The target was a DUF924 domain-containing protein from Alphaproteobacteria: MTIPDKAQNILTFWFDELTPQQWFIKSDQLDADIQTRFGDDVMRALGGRYDSWAGNAASRLSLILLLDQFTRNIYRNTPQAFAGDEMACALALRSVDDGTVAAEIEQSKRHFYLIPMMHSEELAIQDASLPLFNQFANAQTADYAKRHRDIIARFGHFPHRNDSLGRPSTEEERAFLSQPGSSF

The starting design was a 65-residue minibinder: MKSEVQKDVEMHRIVIKYARKIAKSGDYEKKSKELIKEFKKQFKKNGIYSKAGEKAIKAAVKKKK

Co-folded model of the target and the binder:
Amino acid sequence: MTIPDKAQNILTFWFDELTPQQWFIKSDQLDADIQTRFGDDVMRALGGRYDSWAGNAASRLSLILLLDQFTRNIYRNTPQAFAGDEMACALALRSVDDGTVAAEIEQSKRHFYLIPMMHSEELAIQDASLPLFNQFANAQTADYAKRHRDIIARFGHFPHRNDSLGRPSTEEERAFLSQPGSSF
Amino acid sequence: MKSEVQKDVEMHRIVIKYARKIAKSGDYEKKSKELIKEFKKQFKKNGIYSKAGEKAIKAAVKKKK
């Protein structure tokens, strides 16, 4: 099945041009590359201009990457980094329900279909995600999902986002943030 | 007319709404059963059913004290 060229270019970039290590480390050069190459596409995705991409499993993953991953690269340290999270999480739920995640043979792609649930500040979504990460992801990612869930269970939100959101940290949150692994 | 993504977002918001209502229930056994039925009616009315959403609601019931 054919998807838009822009959607294919996003998949090729993320899964073929980048190494897995690049997905999880901060890099100013990567942020700049994503902004230069895909910044307009992120704005279009946030504005609903790419909603039609959700009709195909592959282009839906491209849309999820724009909303959940590229926003974080482009809008690092600002509230806009999280602006796509609601839409991305809704697309993750759809991908679980319609069998897209189960049909995807590449673990790395299953991972990114599901990651928007790990980013949710809703405990019910976090709890629903744990069996999915256990079934469809690797052990390390399932451990990260558990850690994210425990943070939401404890604080009701992610304290590591407080600075980006201009949200004051409580004393307990500051103590937590001083520990290793508080921000992944 | 709402796009498919806008319908997905609406469904997601319904899941959150009912998960929060269940979490706040004082009589969570009886109230939770009523809320689960109401949640399912909302999906039926919208022509959309979500197994993942239903599991999230049921997990919220089990996590109550």

The site was mostly helical, with a nonpolar middle bordered by charged residues. Binder helix 1 laid Val5, Val9 and His12 along the target surface around Met87, Ala90 and Leu91, and formed salt bridges to target Glu86, Arg94 and Glu122. Binder helix 3 and the preceding loop met target Val96 and Asp97. All structures and binding effects described here were computed, not measured. Every mutation was in the binder, and the starting design was the first running best.

With Ser3His and Asp8Gln, predicted binding came out far weaker than for the running best. Binder Ser3 had hydrogen-bonded to target Asp51, whereas His3 found no lasting partner. Gln8 still touched target Arg94 but, being neutral, lost the salt bridge. This variant alone could not separate the two losses.

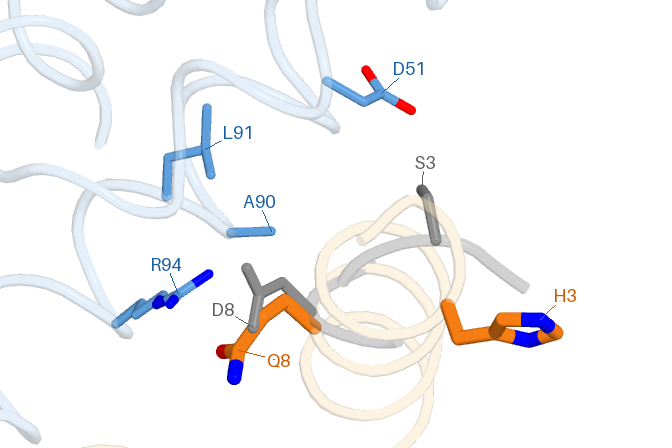
Ser3His and Asp8Gln near target Asp51 and Arg94, with old side chains gray, new ones orange and target residues blue. In every panel, a dashed line is a polar contact in that particular model; only those that persist from model to model count as bonds in the text.

Modelled binding after Asp8Ser remained comparable. Serine kept contact with target Ala90 but gave up target Arg94, which paired with binder Glu4 instead. The original salt bridge thus seemed replaceable. The mutation was not kept.

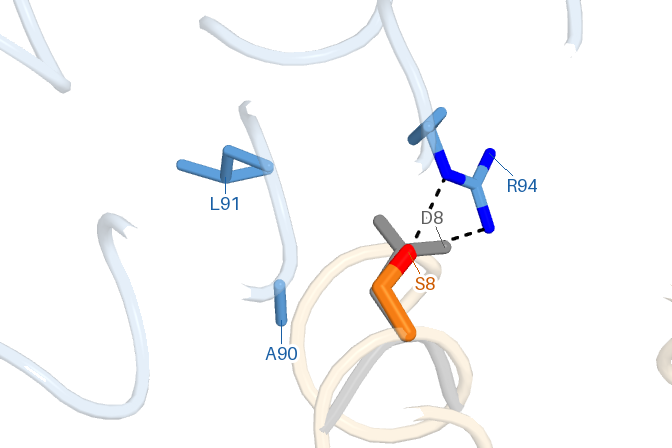
Asp8Ser beside target Ala90, Leu91 and Arg94.

Together, His12Asn and Ala56Asn greatly lowered predicted binding. The histidine ring had rested against target Cys89, Ala90, Leu93 and Ile125, of which the smaller asparagine reached only Ala90, and Asn56 lost target Ala124. The binder shifted, and its Ser50 and Lys51 no longer hydrogen-bonded to target Asp97. Polar amides probably suited these nonpolar surfaces poorly.

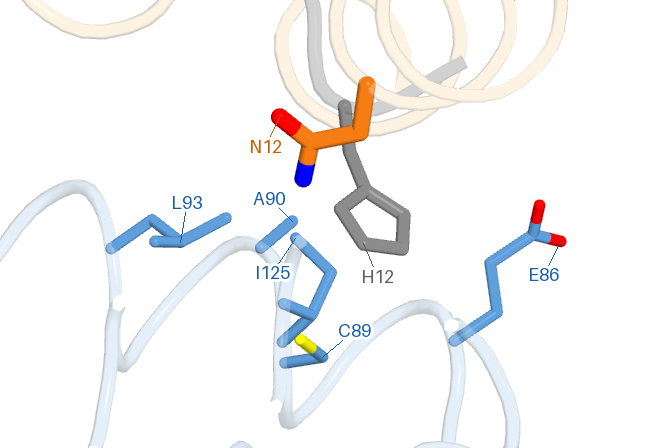
His12Asn among target Cys89, Ala90, Leu93 and Ile125.

With Met11Val, computed binding was about equal to the running best, which was retained. Neither side chain engaged the target steadily. Elsewhere, binder Lys63 gained a salt bridge to target Asp127, while binder Ala56 left target Ala124.

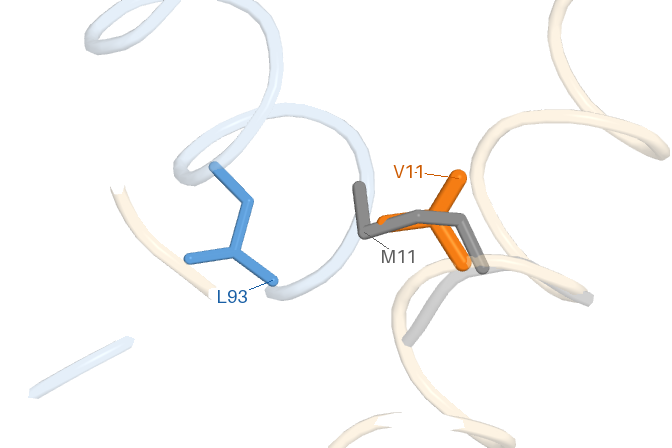
Met11Val near target Leu93.

Predicted binding after Asp8Glu deteriorated sharply. Aspartate had contacted target Ala90 and Arg94, but the variant could not be placed reliably on the target. Since the charge was unchanged, the longer reach of the acid may have been responsible, although no contacts were available to show this.

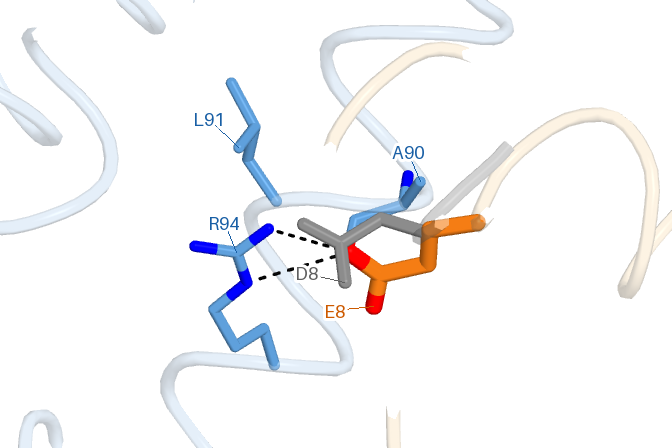
Asp8Glu with target Ala90, Leu91 and Arg94.

Combining Gln6His and Ile16Lys kept modelled binding steady. His6 lost a marginal contact with target Asp51. Lys16 lay against target Glu122, as isoleucine had, and added a salt bridge to target Glu86. The cost of drawing charges out of water may have offset that gain, and neither mutation was kept.

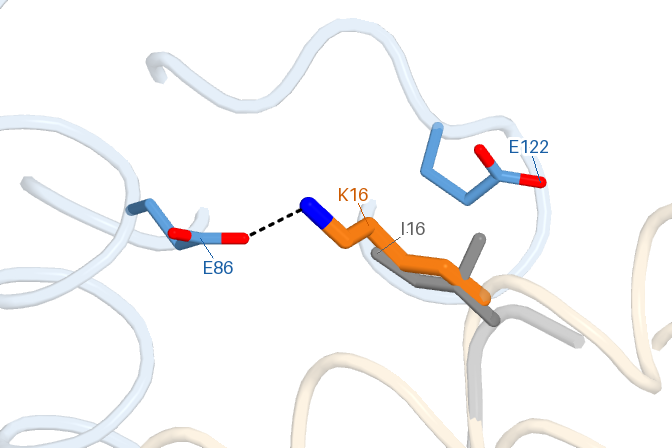
Ile16Lys with target Glu86 and Glu122.

With Phe43Met, predicted binding came out stronger, and this variant became the running best. The position lay in binder helix 2, where neither residue made a sustained contact with the target. The contacts did not explain the gain, though flexible methionine may have altered packing within the binder.

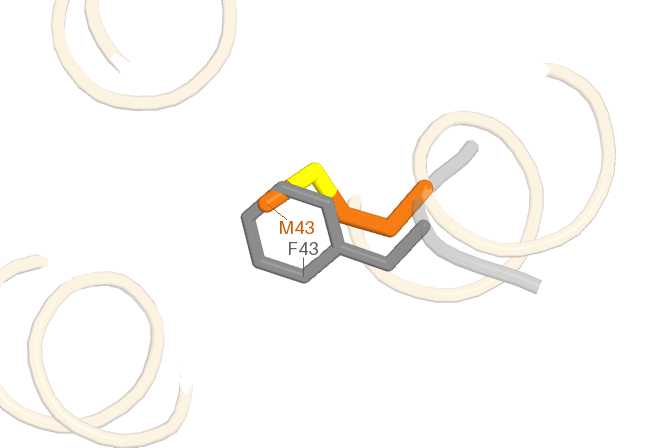
Phe43Met, with no target residue near enough to be drawn.

Computed binding after Ala19Ile and Arg20Leu deteriorated greatly, leaving no dependable bound arrangement. In binder helix 1, Ala19 had grazed target Ala124 and Arg20 had formed a salt bridge with target Glu122. Added bulk, lost charge or both could have been the cause.

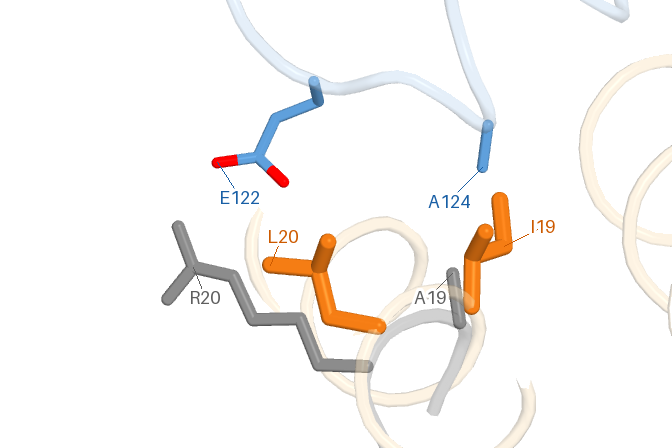
Ala19Ile and Arg20Leu laid onto the earlier design's pose, near target Glu122 and Ala124.

Pairing His12Arg with Arg20Met lowered predicted binding severely, and the binder's placement became uncertain. A long, charged side chain replaced the ring that had sat on the nonpolar patch around target Ala90, and methionine could not supply the salt bridge to target Glu122. Their separate effects were unresolved.

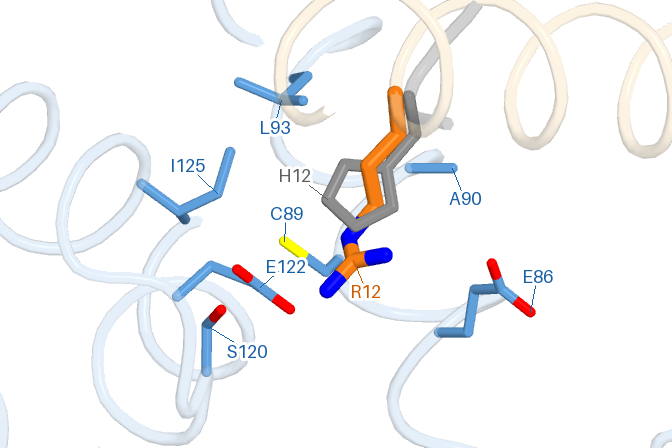
His12Arg among target Glu86, Cys89, Ala90, Leu93 and Ile125.

With Gln6Tyr and Ile16Tyr, modelled binding was far weaker than for the running best, and no reliable complex emerged. Gln6 had only brushed target Asp51, while Ile16 had leaned on target Glu122. One or both aromatic rings may have been too bulky for these acidic margins.

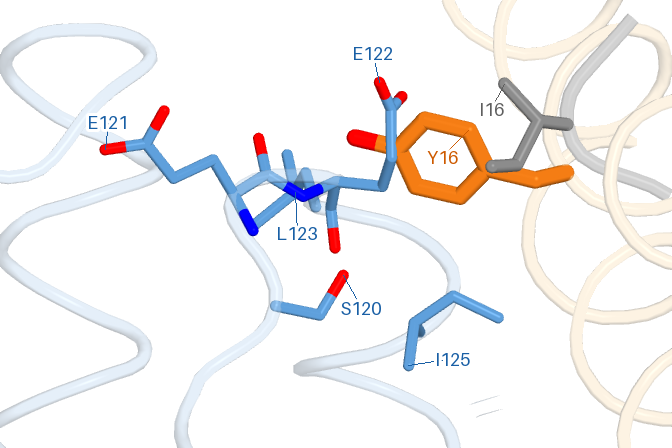
Ile16Tyr laid onto the earlier design's pose, near target Ser120, Glu122 and Ile125.

Predicted binding after Ala52Met and Lys63Arg improved, and both mutations were carried forward. In binder helix 3, Ala52 had touched target Val96 and made a backbone hydrogen bond to target Asp97. Methionine preserved both and extended to target Leu93, Ala128 and Leu132, a hydrophobic surface suited to its flexible, nonpolar chain. Lys63 had no persistent contact in the running best, whereas Arg63 met target Leu123 and formed a salt bridge with target Asp127. Either mutation, or both, could have supplied the gain.

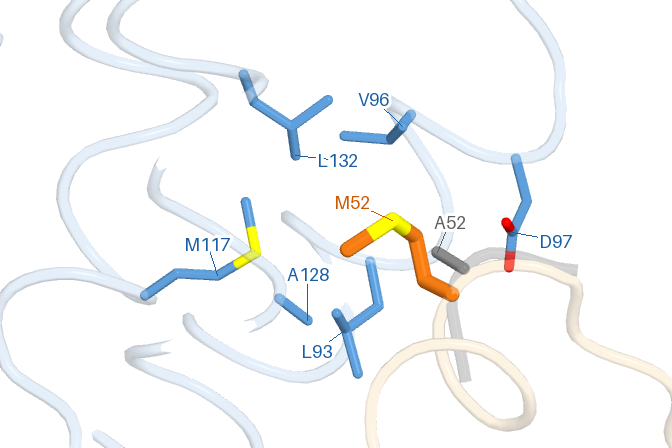
Ala52Met among target Leu93, Val96, Asp97, Ala128 and Leu132.

Ser3Thr kept computed binding steady and was not adopted. Threonine retained the packing and hydrogen bond between this binder loop and target Asp51, suggesting that either small hydroxyl side chain would serve.

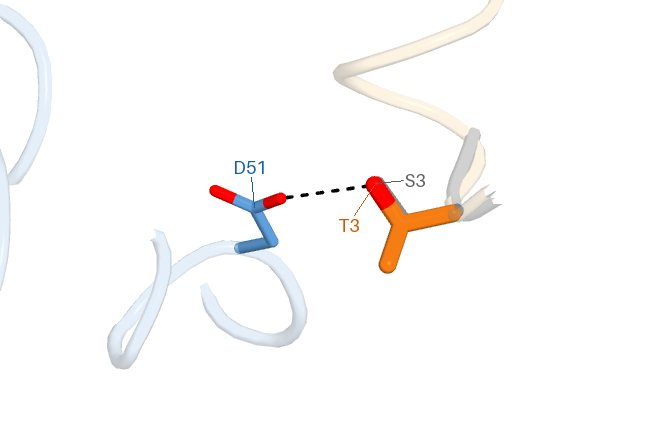
Ser3Thr beside target Asp51.

With Gln6His and Asp8Gln, predicted binding came out about equal to the running best, which stayed in place. His6 again lost the faint contact with target Asp51, and Gln8 lay against target Ala90 and Arg94 without a salt bridge. This tolerance pointed to Ser3His as the likelier cause of the first variant's decline, although the backgrounds differed.

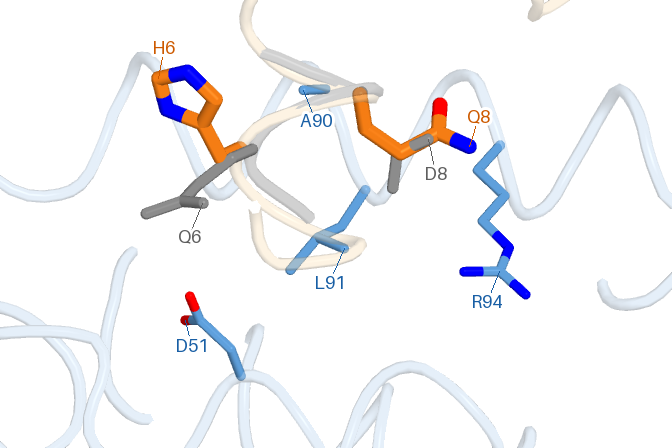
Gln6His and Asp8Gln near target Asp51, Ala90 and Arg94.

Modelled binding after Lys65Gln remained comparable, and lysine was retained. The binder's last residue had no regular target partner in either form, so its charge probably mattered little.

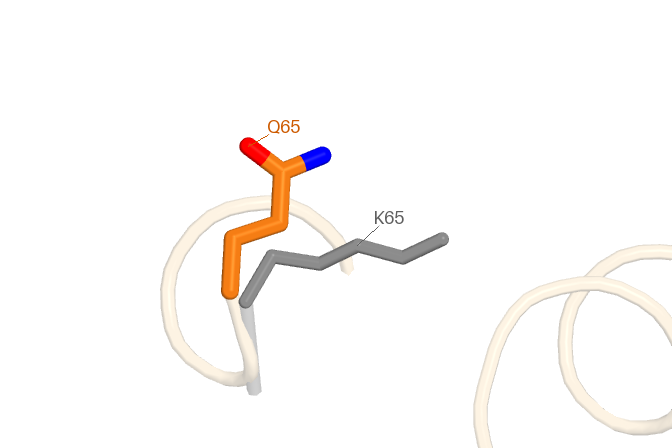
Lys65Gln, with no target residue within drawing range.

Together, Ile16Val and Tyr49Ser raised predicted binding and entered the running best. The smaller Val16 still touched target Glu122, while binder loop position 49 held no stable target contact before or after. Binder Ser3 lost its packing against target Asp51, and binder His12 lost target Leu93. The contacts neither explained the improvement nor assigned it to one mutation.

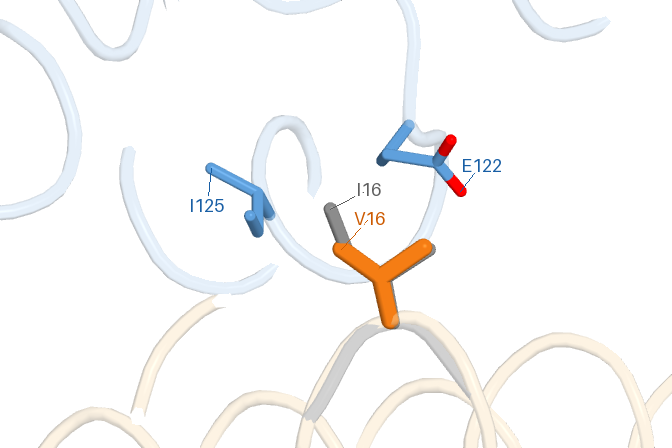
Ile16Val beside target Glu122 and Ile125.

With Ala56Trp and Arg63Ile, computed binding came out weaker than for the running best. Trp56 exchanged alanine's contact with target Ala124 for target Leu93, Val96, Met117, Ala128 and Leu132, largely the surface that binder Met52 had already covered. Ile63 lost target Leu123. Binder Asp8 and His12 also left target Ala90, and binder Ser50 lost its hydrogen bond to target Asp97. The large ring may have gained its packing at their expense, but its effect was not isolated.

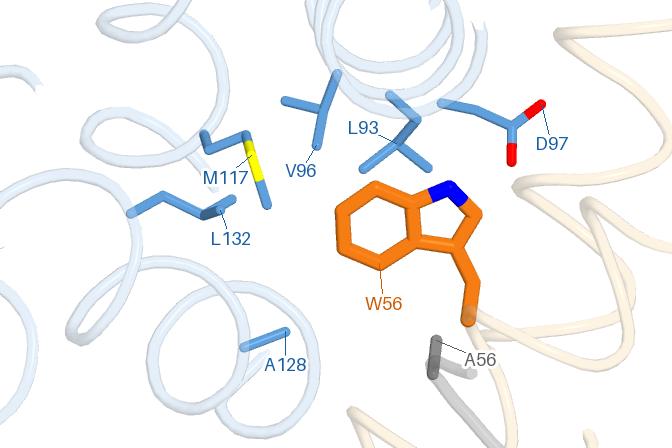
Ala56Trp near target Leu93, Val96, Met117 and Leu132, with the old binder laid onto the new pose.

Predicted binding after Met11Gln and Val15Thr deteriorated. In the running best, binder Met11 now rested on target Leu93, a contact that glutamine lost. Thr15 only skimmed target Ile125, where valine had made no steady contact. Greater polarity along this part of binder helix 1 probably matched the hydrophobic surface less well.

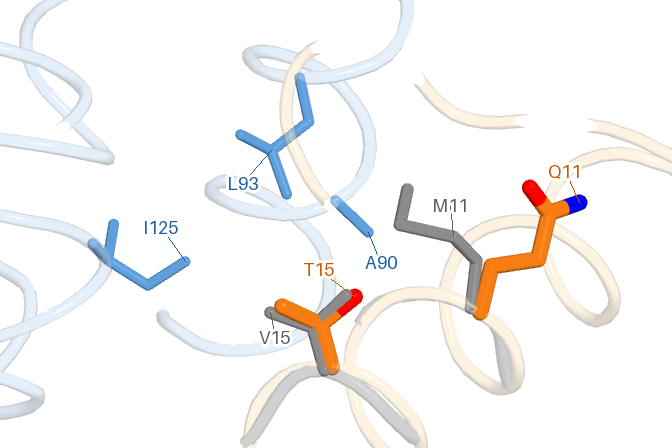
Met11Gln and Val15Thr near target Ala90, Leu93 and Ile125.

Glu4Ile kept modelled binding steady and was not carried forward. Glutamate had scarcely reached target Arg94, whereas isoleucine settled against target Ala54 and Arg94. Extra packing at this edge apparently added little, or was offset by the loss of a complementary charge.

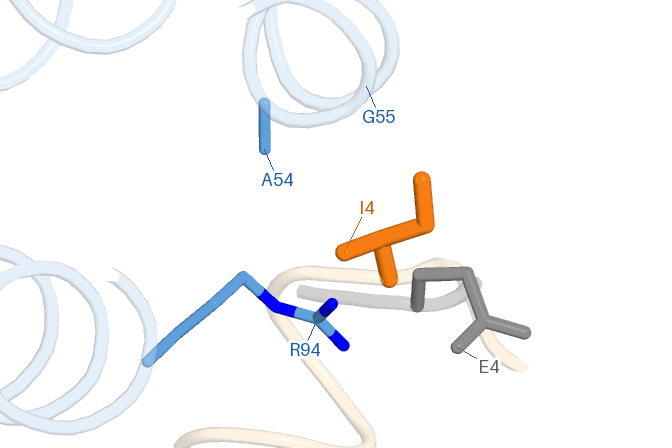
Glu4Ile beside target Ala54, Gly55 and Arg94.

The best design overall combined Ile16Val, Phe43Met, Tyr49Ser, Ala52Met and Lys63Arg: MKSEVQKDVEMHRIVVKYARKIAKSGDYEKKSKELIKEFKKQMKKNGISSKMGEKAIKAAVKRKK

Its interface was modelled with confidence, and its predicted binding was far stronger than that of the starting design.

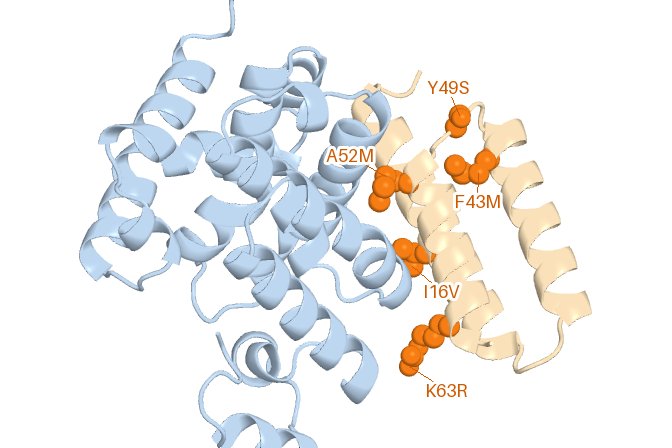
The final complex, with the target pale blue, the binder pale orange and side chains that differ from the start as orange spheres.

Overall, the predictions favored a binder that covered the target's nonpolar middle and met its margins with polar groups. Along binder helix 1, this meant nonpolar Val5, Val9 and Met11, the His12 ring against target Cys89, Ala90 and Ile125, and a compact Val16. Binder Arg13 and Arg20 paired with target Glu86 and Glu122, and a small hydroxyl residue at binder position 3 suited target Asp51. Binder position 8 accepted aspartate, serine or glutamine, so its salt bridge appeared optional. Binder residues 50 to 52 hydrogen-bonded to target Asp97, and the favored helix 3 pair placed Met52 on the patch around target Leu132 and Arg63 against target Leu123. In the final design that arginine lay near the like charge of target Arg149, without its earlier salt bridge. Away from the interface, methionine was preferred at binder position 43.

The predictions disfavored glutamate at binder position 8. On the less direct evidence of paired mutations, they also argued against replacing binder His12 or Arg20, and against histidine at binder position 3, tyrosines at 6 and 16, polar residues at 11 and 15, and asparagine or tryptophan at 56.